# Substitutions in a minibinder against a bacterial DUF4867 domain-containing protein

The target is a bacterial DUF4867 domain-containing protein.

Target sequence: MKSVFDKEFAVYGKVIEGYDFAPLLRLVRETSEKPADHTIYVPSDPTIEALPVSQQVAERVFGGMPVQVGYCNGHNQQLNCLEYHRNSELNIPDDDMVFLVASLQKVQDGRLDTSEVEAFSAPAGTAVLLYETTLHYAPVTMPGKEGFRVAVVLPRGTNTDMPAIQPETLEDRFLRARNKWLIAHPDSNEAKDGAFVGLSGENITIK

Starting binder sequence: MKVRLKIIFEGDFAFNRKGVKVYEEILEFFEKNPGDPKALREFAEKLAKELGLDIDLEDFVKALDDDGNIEFVVRIRRKS

Computed backbone of the complex, before any changes:
Amino acid sequence: MKSVFDKEFAVYGKVIEGYDFAPLLRLVRETSEKPADHTIYVPSDPTIEALPVSQQVAERVFGGMPVQVGYCNGHNQQLNCLEYHRNSELNIPDDDMVFLVASLQKVQDGRLDTSEVEAFSAPAGTAVLLYETTLHYAPVTMPGKEGFRVAVVLPRGTNTDMPAIQPETLEDRFLRARNKWLIAHPDSNEAKDGAFVGLSGENITIK
Amino acid sequence: MKVRLKIIFEGDFAFNRKGVKVYEEILEFFEKNPGDPKALREFAEKLAKELGLDIDLEDFVKALDDDGNIEFVVRIRRKS
Repeated sequence: MKSVFDKEFAVYGKVIEGYDFAPLLRLVRETSEKPADHTIYVPSDPTIEALPVSQQVAERVFGGMPVQVGYCNGHNQQLNCLEYHRNSELNIPDDDMVFLVASLQKVQDGRLDTSEVEAFSAPAGTAVLLYETTLHYAPVTMPGKEGFRVAVVLPRGTNTDMPAIQPETLEDRFLRARNKWLIAHPDSNEAKDGAFVGLSGENITIK
Repeated sequence: MKVRLKIIFEGDFAFNRKGVKVYEEILEFFEKNPGDPKALREFAEKLAKELGLDIDLEDFVKALDDDGNIEFVVRIRRKS
């Protein structure tokens, strides 16, 4: 399996260095659950957001944008969906994990075959910045591991209610929440809940 | 003493449009009514009933940290 350190990852994002994330990861580890058979998502954890490194990320990585710092924790082996935001997203795992990613540029008329999806491993403690054009979804459990805790940094307000719009463009149909566009695999629960069905091929499973 | 709110989305429901709507409504209510756990519980219970969701409001007052902060935790999940 390729890693986020390989040159093939450069189109999707980059590793961020020069920050001391240890206090942030310790706080996530000590104060959050890690379910054995599903995921949880906390968009904004005020205690984590109060850490000095969280302010440094807002100022230096996000250029002074107001941010939220939360986490996605648990266990997941499947792709299910791909999403994107109008900004880069920072992920800081406390466990070894797998990113399933694809390029937005390869989506044609809202459709993408899952053969375009690539897997990249990230070791615990490796801060990864995913670019705006990098389709991604929930973290994937590293084979041989019991699950993950992953800190997530996004612009503040991401995943709140979507704006009250009538869809006019195809892309408007992918909008599922504020600052979240998503295309679903037909076998996903998200598809059953009305998400735009744009993925074809296998619902990729990493064992 | 600071009063803080943490929302936990559980499972695939986290990305459901009803769950996102609940998230927004609870955030807005909390901003207008900070530090009133009874009011927040009542609001969340009414909203969950209206939308057919299970919103688990952990009894809210976590042990104070050294700074005396109080944390309200709201877990949003699919109704069983």

All structures and effects on binding described here are computed predictions, not measurements.

## I8L/E10K

In the starting design, the first template, I8 of strand 1 rests on target I40 and V42, while E10 touches target I40 and hydrogen-bonds to target H38. If I8L/E10K is introduced, the predicted verdict for binding is severe impairment. No reliable complex emerges, so neither substitution can be singled out, and the template is unchanged.

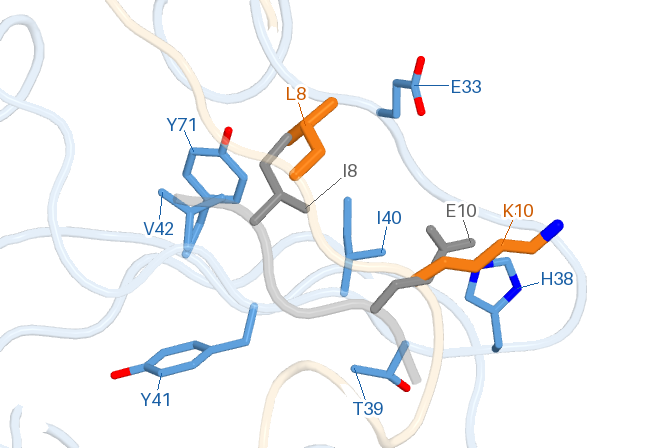
I8L/E10K near target H38, I40 and V42, with old side chains in gray, new ones in orange and target residues in blue. The close-ups each come from a single predicted structure, whose polar contacts are dashed; the text counts only contacts that most of the models share.

## F15Q/E24T

Binder loop residue F15 lies against target Y137 and K180, and E24 in helix 1 hydrogen-bonds to target T160 and touches target D161. Our calculations indicate that F15Q/E24T favors complex formation, and this variant becomes the template.

Q15 hydrogen-bonds to target Y137 and K180 and also reaches target R176, L182 and E190. T24 sits against target T160 and D161, bonding to the latter's backbone. Glutamine may satisfy polar groups that a phenyl ring cannot, and threonine removes a negative charge beside an aspartate, but their contributions cannot be separated.

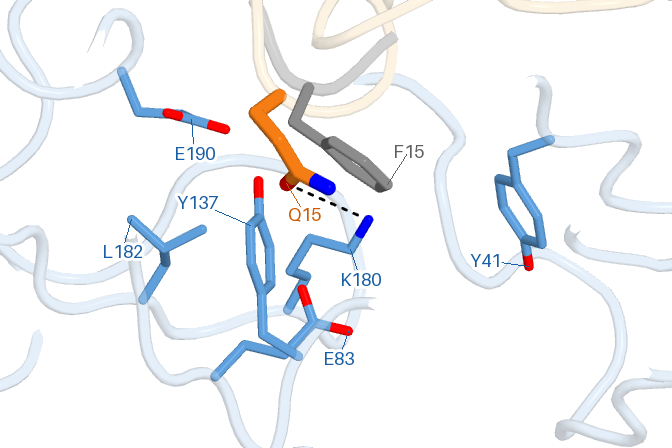
F15Q among target Y137, K180, L182 and E190.

## F9W/R17D

F9 in binder strand 1 pairs its backbone with target Y41 and leans on target Y41 and P43. R17 in helix 1 touches target M162, near the like charge of target R176. Our model estimates that F9W/R17D diminishes binding, so the template stays.

W9 keeps the same contacts and D17 gains a salt bridge to target R176, but the contact with target M162 disappears. That loss, or the bulk of tryptophan, may outweigh the new charge pair.

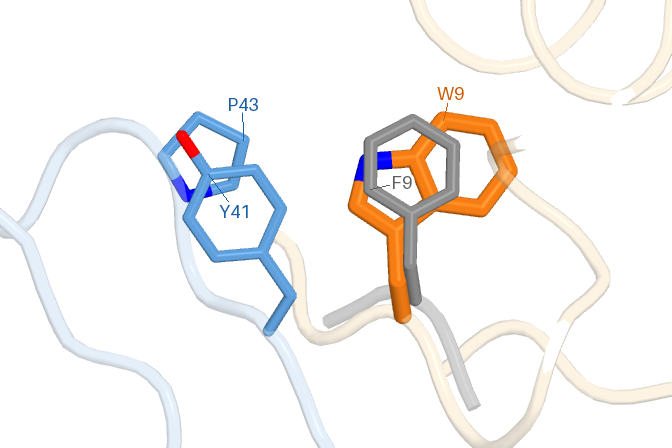
F9W beside target Y41 and P43.

## L5F/R75Y

Binder L5 in strand 1 only grazes target S44 and P46, whereas R75 in strand 3 forms a salt bridge with target E33. With L5F/R75Y in place, the binder is predicted to underperform the template, and the pair is dropped.

F5 remains marginal to the interface, and Y75 merely brushes target E33. The lost charge pair is a plausible cause, although an effect of F5 on the fold cannot be excluded.

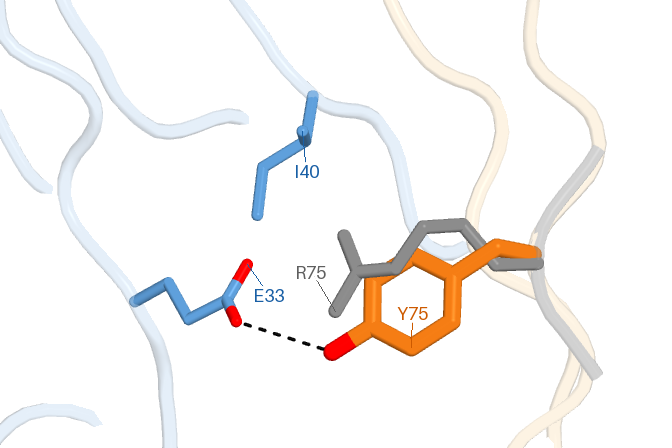
R75Y near target E33 and I40.

## E10Y

In the current template, binder E10 lies near another acid, target E33. E10Y: essentially no change in predicted binding, so glutamate is retained.

Y10 hydrogen-bonds to target E33 and lies against target I40. Exchanging an apparent repulsion for a hydrogen bond looks favorable, so the contacts do not explain the neutral result.

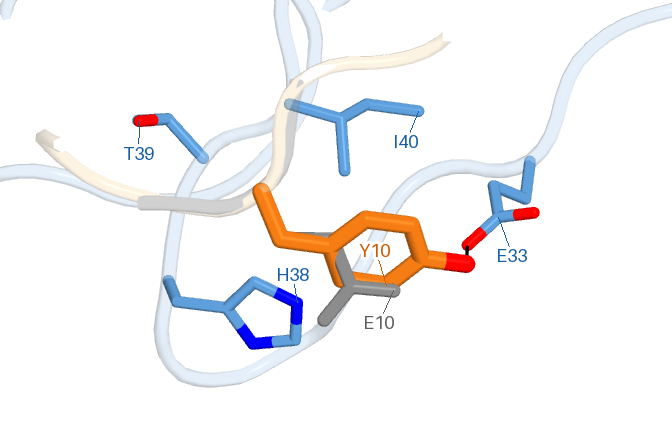
E10Y near target E33, H38 and I40.

## R4Y/F13N

R4 in binder strand 1 touches target P46 and hydrogen-bonds to target T47, while loop residue F13 has no persistent partner. If R4Y/F13N is introduced, the expected verdict for binding is improvement, and both substitutions enter the template.

Y4 stays against target P46 without the hydrogen bond, and N13 meets target N189 and E190. Aromatic rings often stack well on proline, and a small amide may suit the polar patch facing the loop. Either could account for the gain.

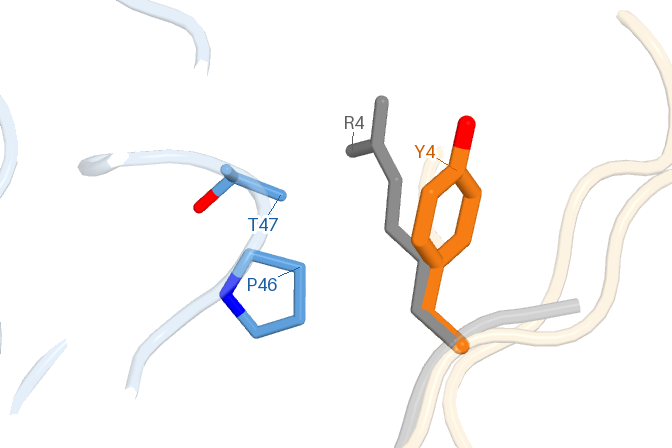
R4Y beside target P46 and T47.

## T24V/K62R

Binder T24 contacts target T160 and hydrogen-bonds to the backbone of target D161, while K62 in strand 2 scarcely reaches target T31. Our calculations indicate that T24V/K62R disfavors complex formation, and it is not kept.

V24 preserves the packing but has no hydroxyl for the hydrogen bond, and R62 bonds to the backbone of target T31. Since valine and threonine are similar in shape, the hydroxyl may matter, though R62 could also be responsible.

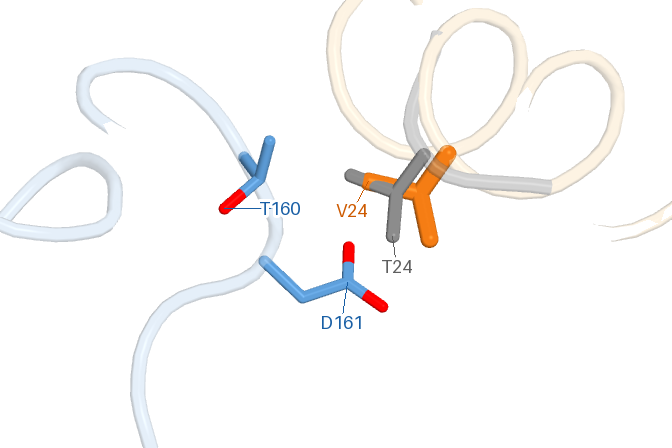
T24V beside target T160 and D161.

## D12N

Binder loop residue D12 hydrogen-bonds to target N189 but sits close to the negative charge of target E190. Our model estimates that D12N boosts binding, and the variant becomes the template.

N12 bonds to target T39 instead, and binder K21 now touches target D161. The amide keeps the size of aspartate without its charge, so it probably relieves repulsion while supporting the neighboring backbone pairing of binder G11 with target T39.

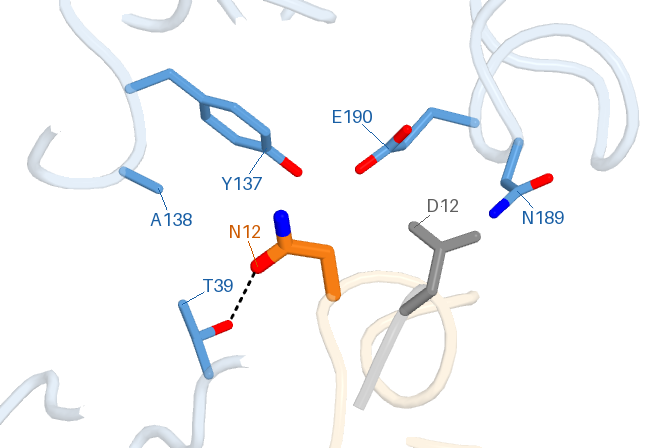
D12N among target T39, N189 and E190.

## K62F

Binder K62 makes only glancing contact with target T31. K62F: a far worse binder by prediction, and the template stands.

The variant cannot be placed on the target with confidence. So slight an original contact does not explain this, although replacing a charged side chain with an aromatic ring might disturb the binder itself.

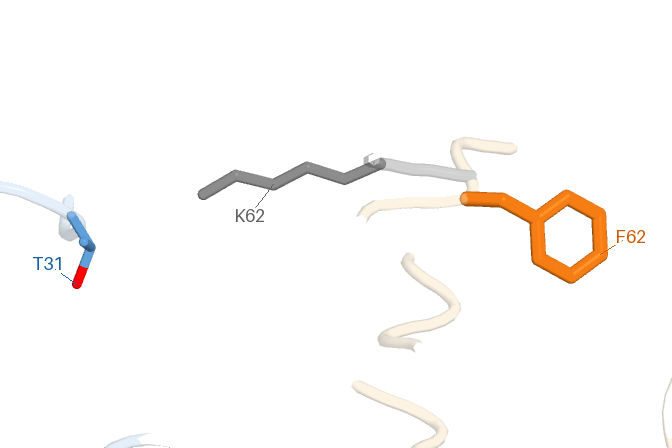
K62F near target T31, with the variant superimposed on the template's pose.

## E28K

E28 in binder helix 1 makes no lasting contact with the target. With E28K in place, the binder is expected to underperform the template, so E28 stays.

K28 is equally detached, while binder K21 loses target D161 and binder E10 approaches target E33. The charge reversal presumably acts indirectly, and the contacts offer no clear mechanism.

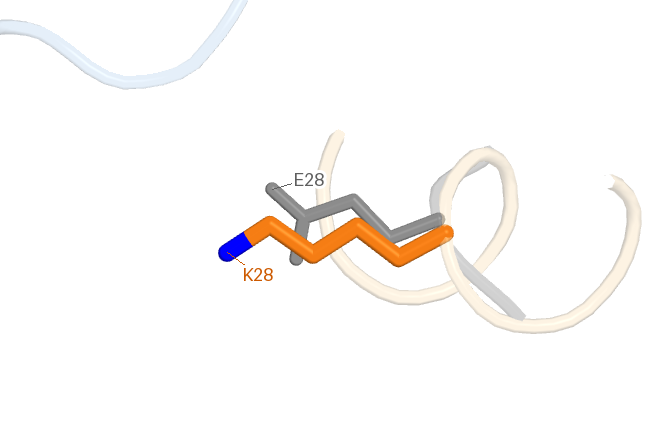
E28K, with no target residue close enough to be drawn.

## L5D/K21E

Binder L5 lies at the fringe of target S44 and P46, and K21 in helix 1 rests on target D161. If L5D/K21E is introduced, the computed verdict for binding is severe impairment, and the variant is discarded.

No dependable bound arrangement is found. Aspartate is poorly suited to strands and may destabilize the fold in place of leucine, while E21 would bring an acid next to target D161. Both explanations remain open.

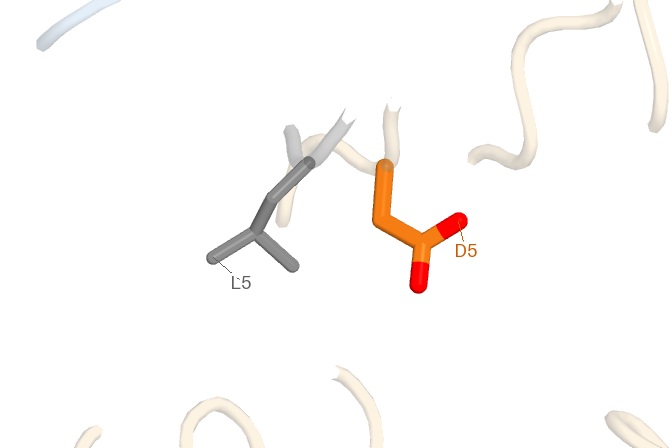
L5D, with no target residue within drawing distance.

## M1G/R77K

Neither M1 at the binder's N-terminus nor R77 in strand 3 consistently touches the target. Our calculations indicate that M1G/R77K is roughly neutral toward complex formation, and the template is retained. G1 and K77 also lack stable partners, which probably explains the tolerance.

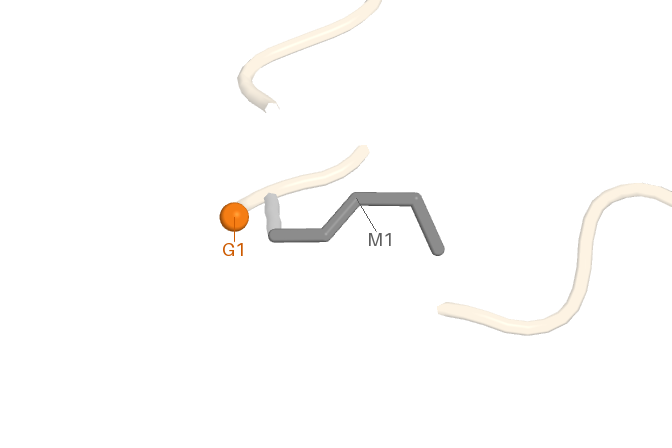
M1G, with no target residue near enough to show.

## F9L/E10V

Binder F9 covers target Y41 and P43, while E10 now hydrogen-bonds to target H38 and touches target I40. Our model estimates that F9L/E10V diminishes binding, and it is set aside.

L9 keeps the backbone pairing and both packing partners, whereas V10 retains only target I40. The cost may come from losing target H38 or from leucine fitting the two target rings less well than phenylalanine.

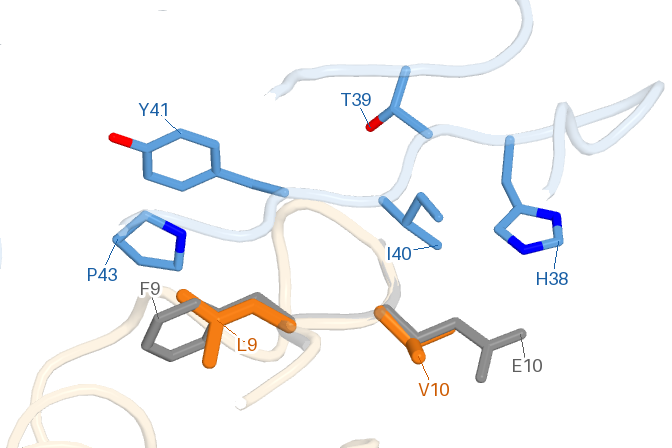
F9L/E10V along target H38, I40, Y41 and P43.

## F9I

Here binder F9, which contacts target Y41 and P43, is replaced alone. With F9I in place, the binder is predicted to underperform the template, so phenylalanine remains.

I9 holds the backbone hydrogen bond but no longer packs against target Y41, and binder E10 loses its bond to target H38. Together with the tryptophan and leucine variants, this suggests that the site prefers a phenyl ring, though only F9I isolates the position.

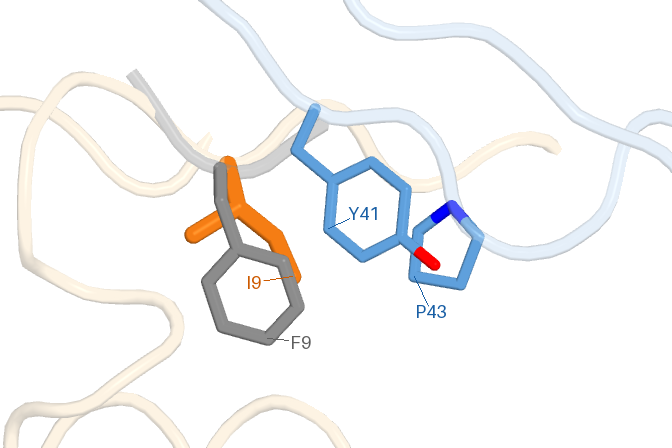
F9I beside target Y41 and P43.

## I8F/R75H

Binder I8 fits against target I40 and V42, and R75 pairs with target E33. I8F/R75H: a much worse binder in the prediction, and it is not carried forward.

The model gives no trustworthy complex. Phenylalanine may be too bulky for the hydrophobic patch, and the shorter, mostly neutral histidine is unlikely to preserve the salt bridge.

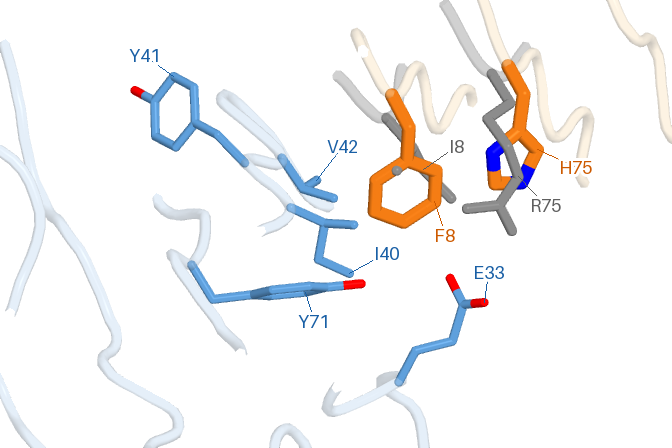
I8F/R75H near target E33, I40 and V42, with the variant superimposed on the template's pose.

## K21R/R78L

Binder K21 touches target D161, and R78 in strand 3 forms a salt bridge with target D193. If K21R/R78L is introduced, the predicted verdict for binding is impairment, leaving the template as it is.

R21 only skims target D161, and L78 has no regular partner. Binder Q15 gains contacts with target R176 and L182, but these apparently fail to compensate for weakening the interactions with the two aspartates.

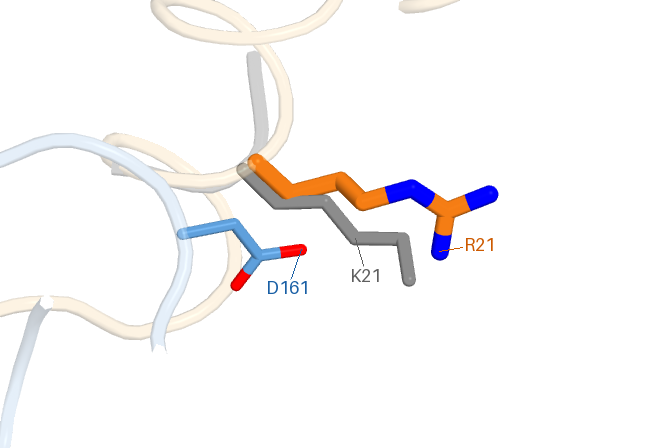
K21R beside target D161.

## R17L

Binder R17 lies against target M162. Our calculations indicate that R17L strongly disfavors complex formation, and arginine is kept.

Although leucine seems a natural partner for methionine, L17 makes no sustained target contact. Aspartate also loses target M162, so the reach of arginine may be important, but this contact hardly explains the size of the effect.

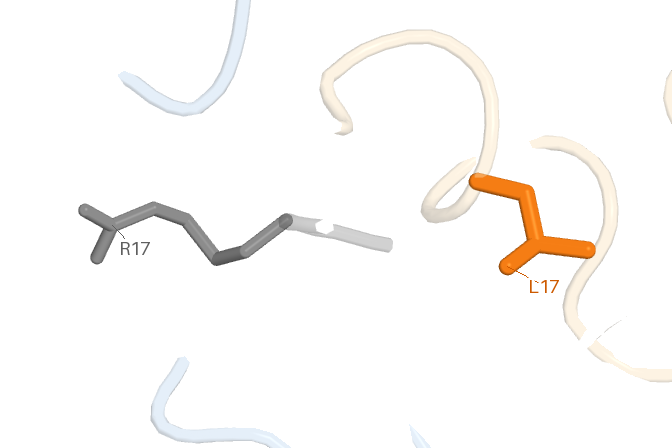
R17L, with the template superimposed on the variant's pose and no target residue close enough to be drawn.

## A14P/R75S

Binder loop residue A14 has no stable target contact, while R75 supplies the salt bridge to target E33. Our model estimates that A14P/R75S greatly diminishes binding, and the template is unchanged.

Neither new residue engages the target, and the backbone hydrogen bond between binder G11 and target T39 is lost. Proline may distort the loop, and serine cannot replace the charge pair; either or both could be responsible.

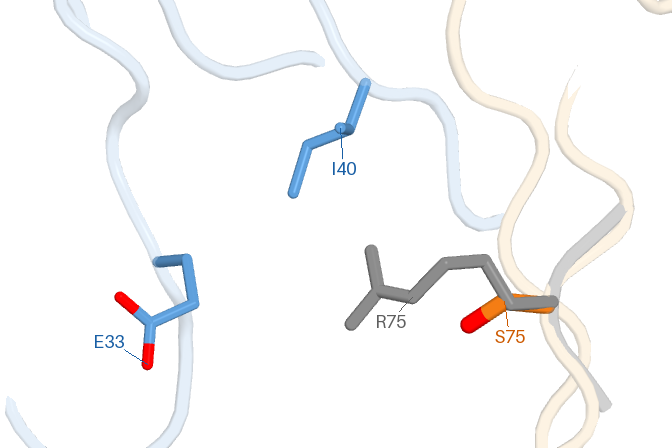
R75S near target E33 and I40.

## The design carrying R4Y/D12N/F13N/F15Q/E24T

The best design overall combines these five substitutions. Its interface is modelled with confidence, and it is predicted to bind far better than the starting design.

Final binder sequence: MKVYLKIIFEGNNAQNRKGVKVYTEILEFFEKNPGDPKALREFAEKLAKELGLDIDLEDFVKALDDDGNIEFVVRIRRKS

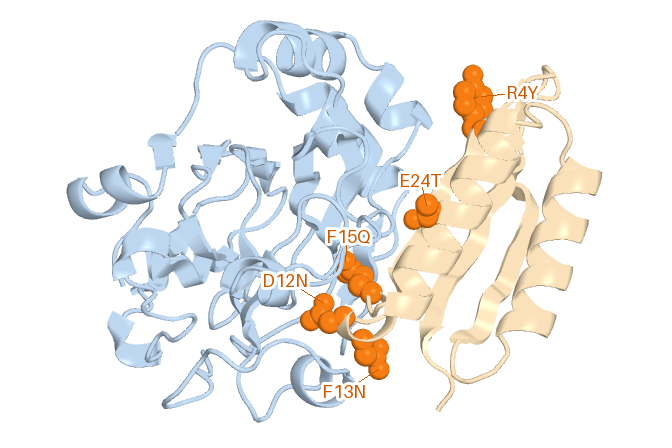
The whole final complex, with the target in pale blue, the binder in pale orange and side chains that differ from the start as orange spheres.

## What the target wants from a binder

The predictions favor a binder whose first strand and following loop pair with the target backbone, through F9 to target Y41 and G11 to target T39. Phenylalanine is the preferred side chain tested at binder position 9. Nearby, I8 covers target I40 and V42, Y4 meets target P46, and K6, which is never varied, forms a salt bridge with target D45.

In the binder loop, the predictions favor neutral amides at positions 12, 13 and 15, with the clearest evidence for N12. In helix 1 they favor the long R17 against target M162 and the small, hydroxyl-bearing T24 at target T160 and D161, alongside the untested packing of binder V20 and Y23. Basic binder residues K21, R75 and R78 face target D161, E33 and D193, respectively, and appear worth keeping, although they are altered only in paired substitutions.

The predictions argue against an acid at binder position 12, shorter side chains at 17 and, less certainly, replacing I8 or placing proline at 14 or aspartate at 5. Peripheral positions also need care, since K62F and E28K both reduce predicted binding from sites with little or no target contact.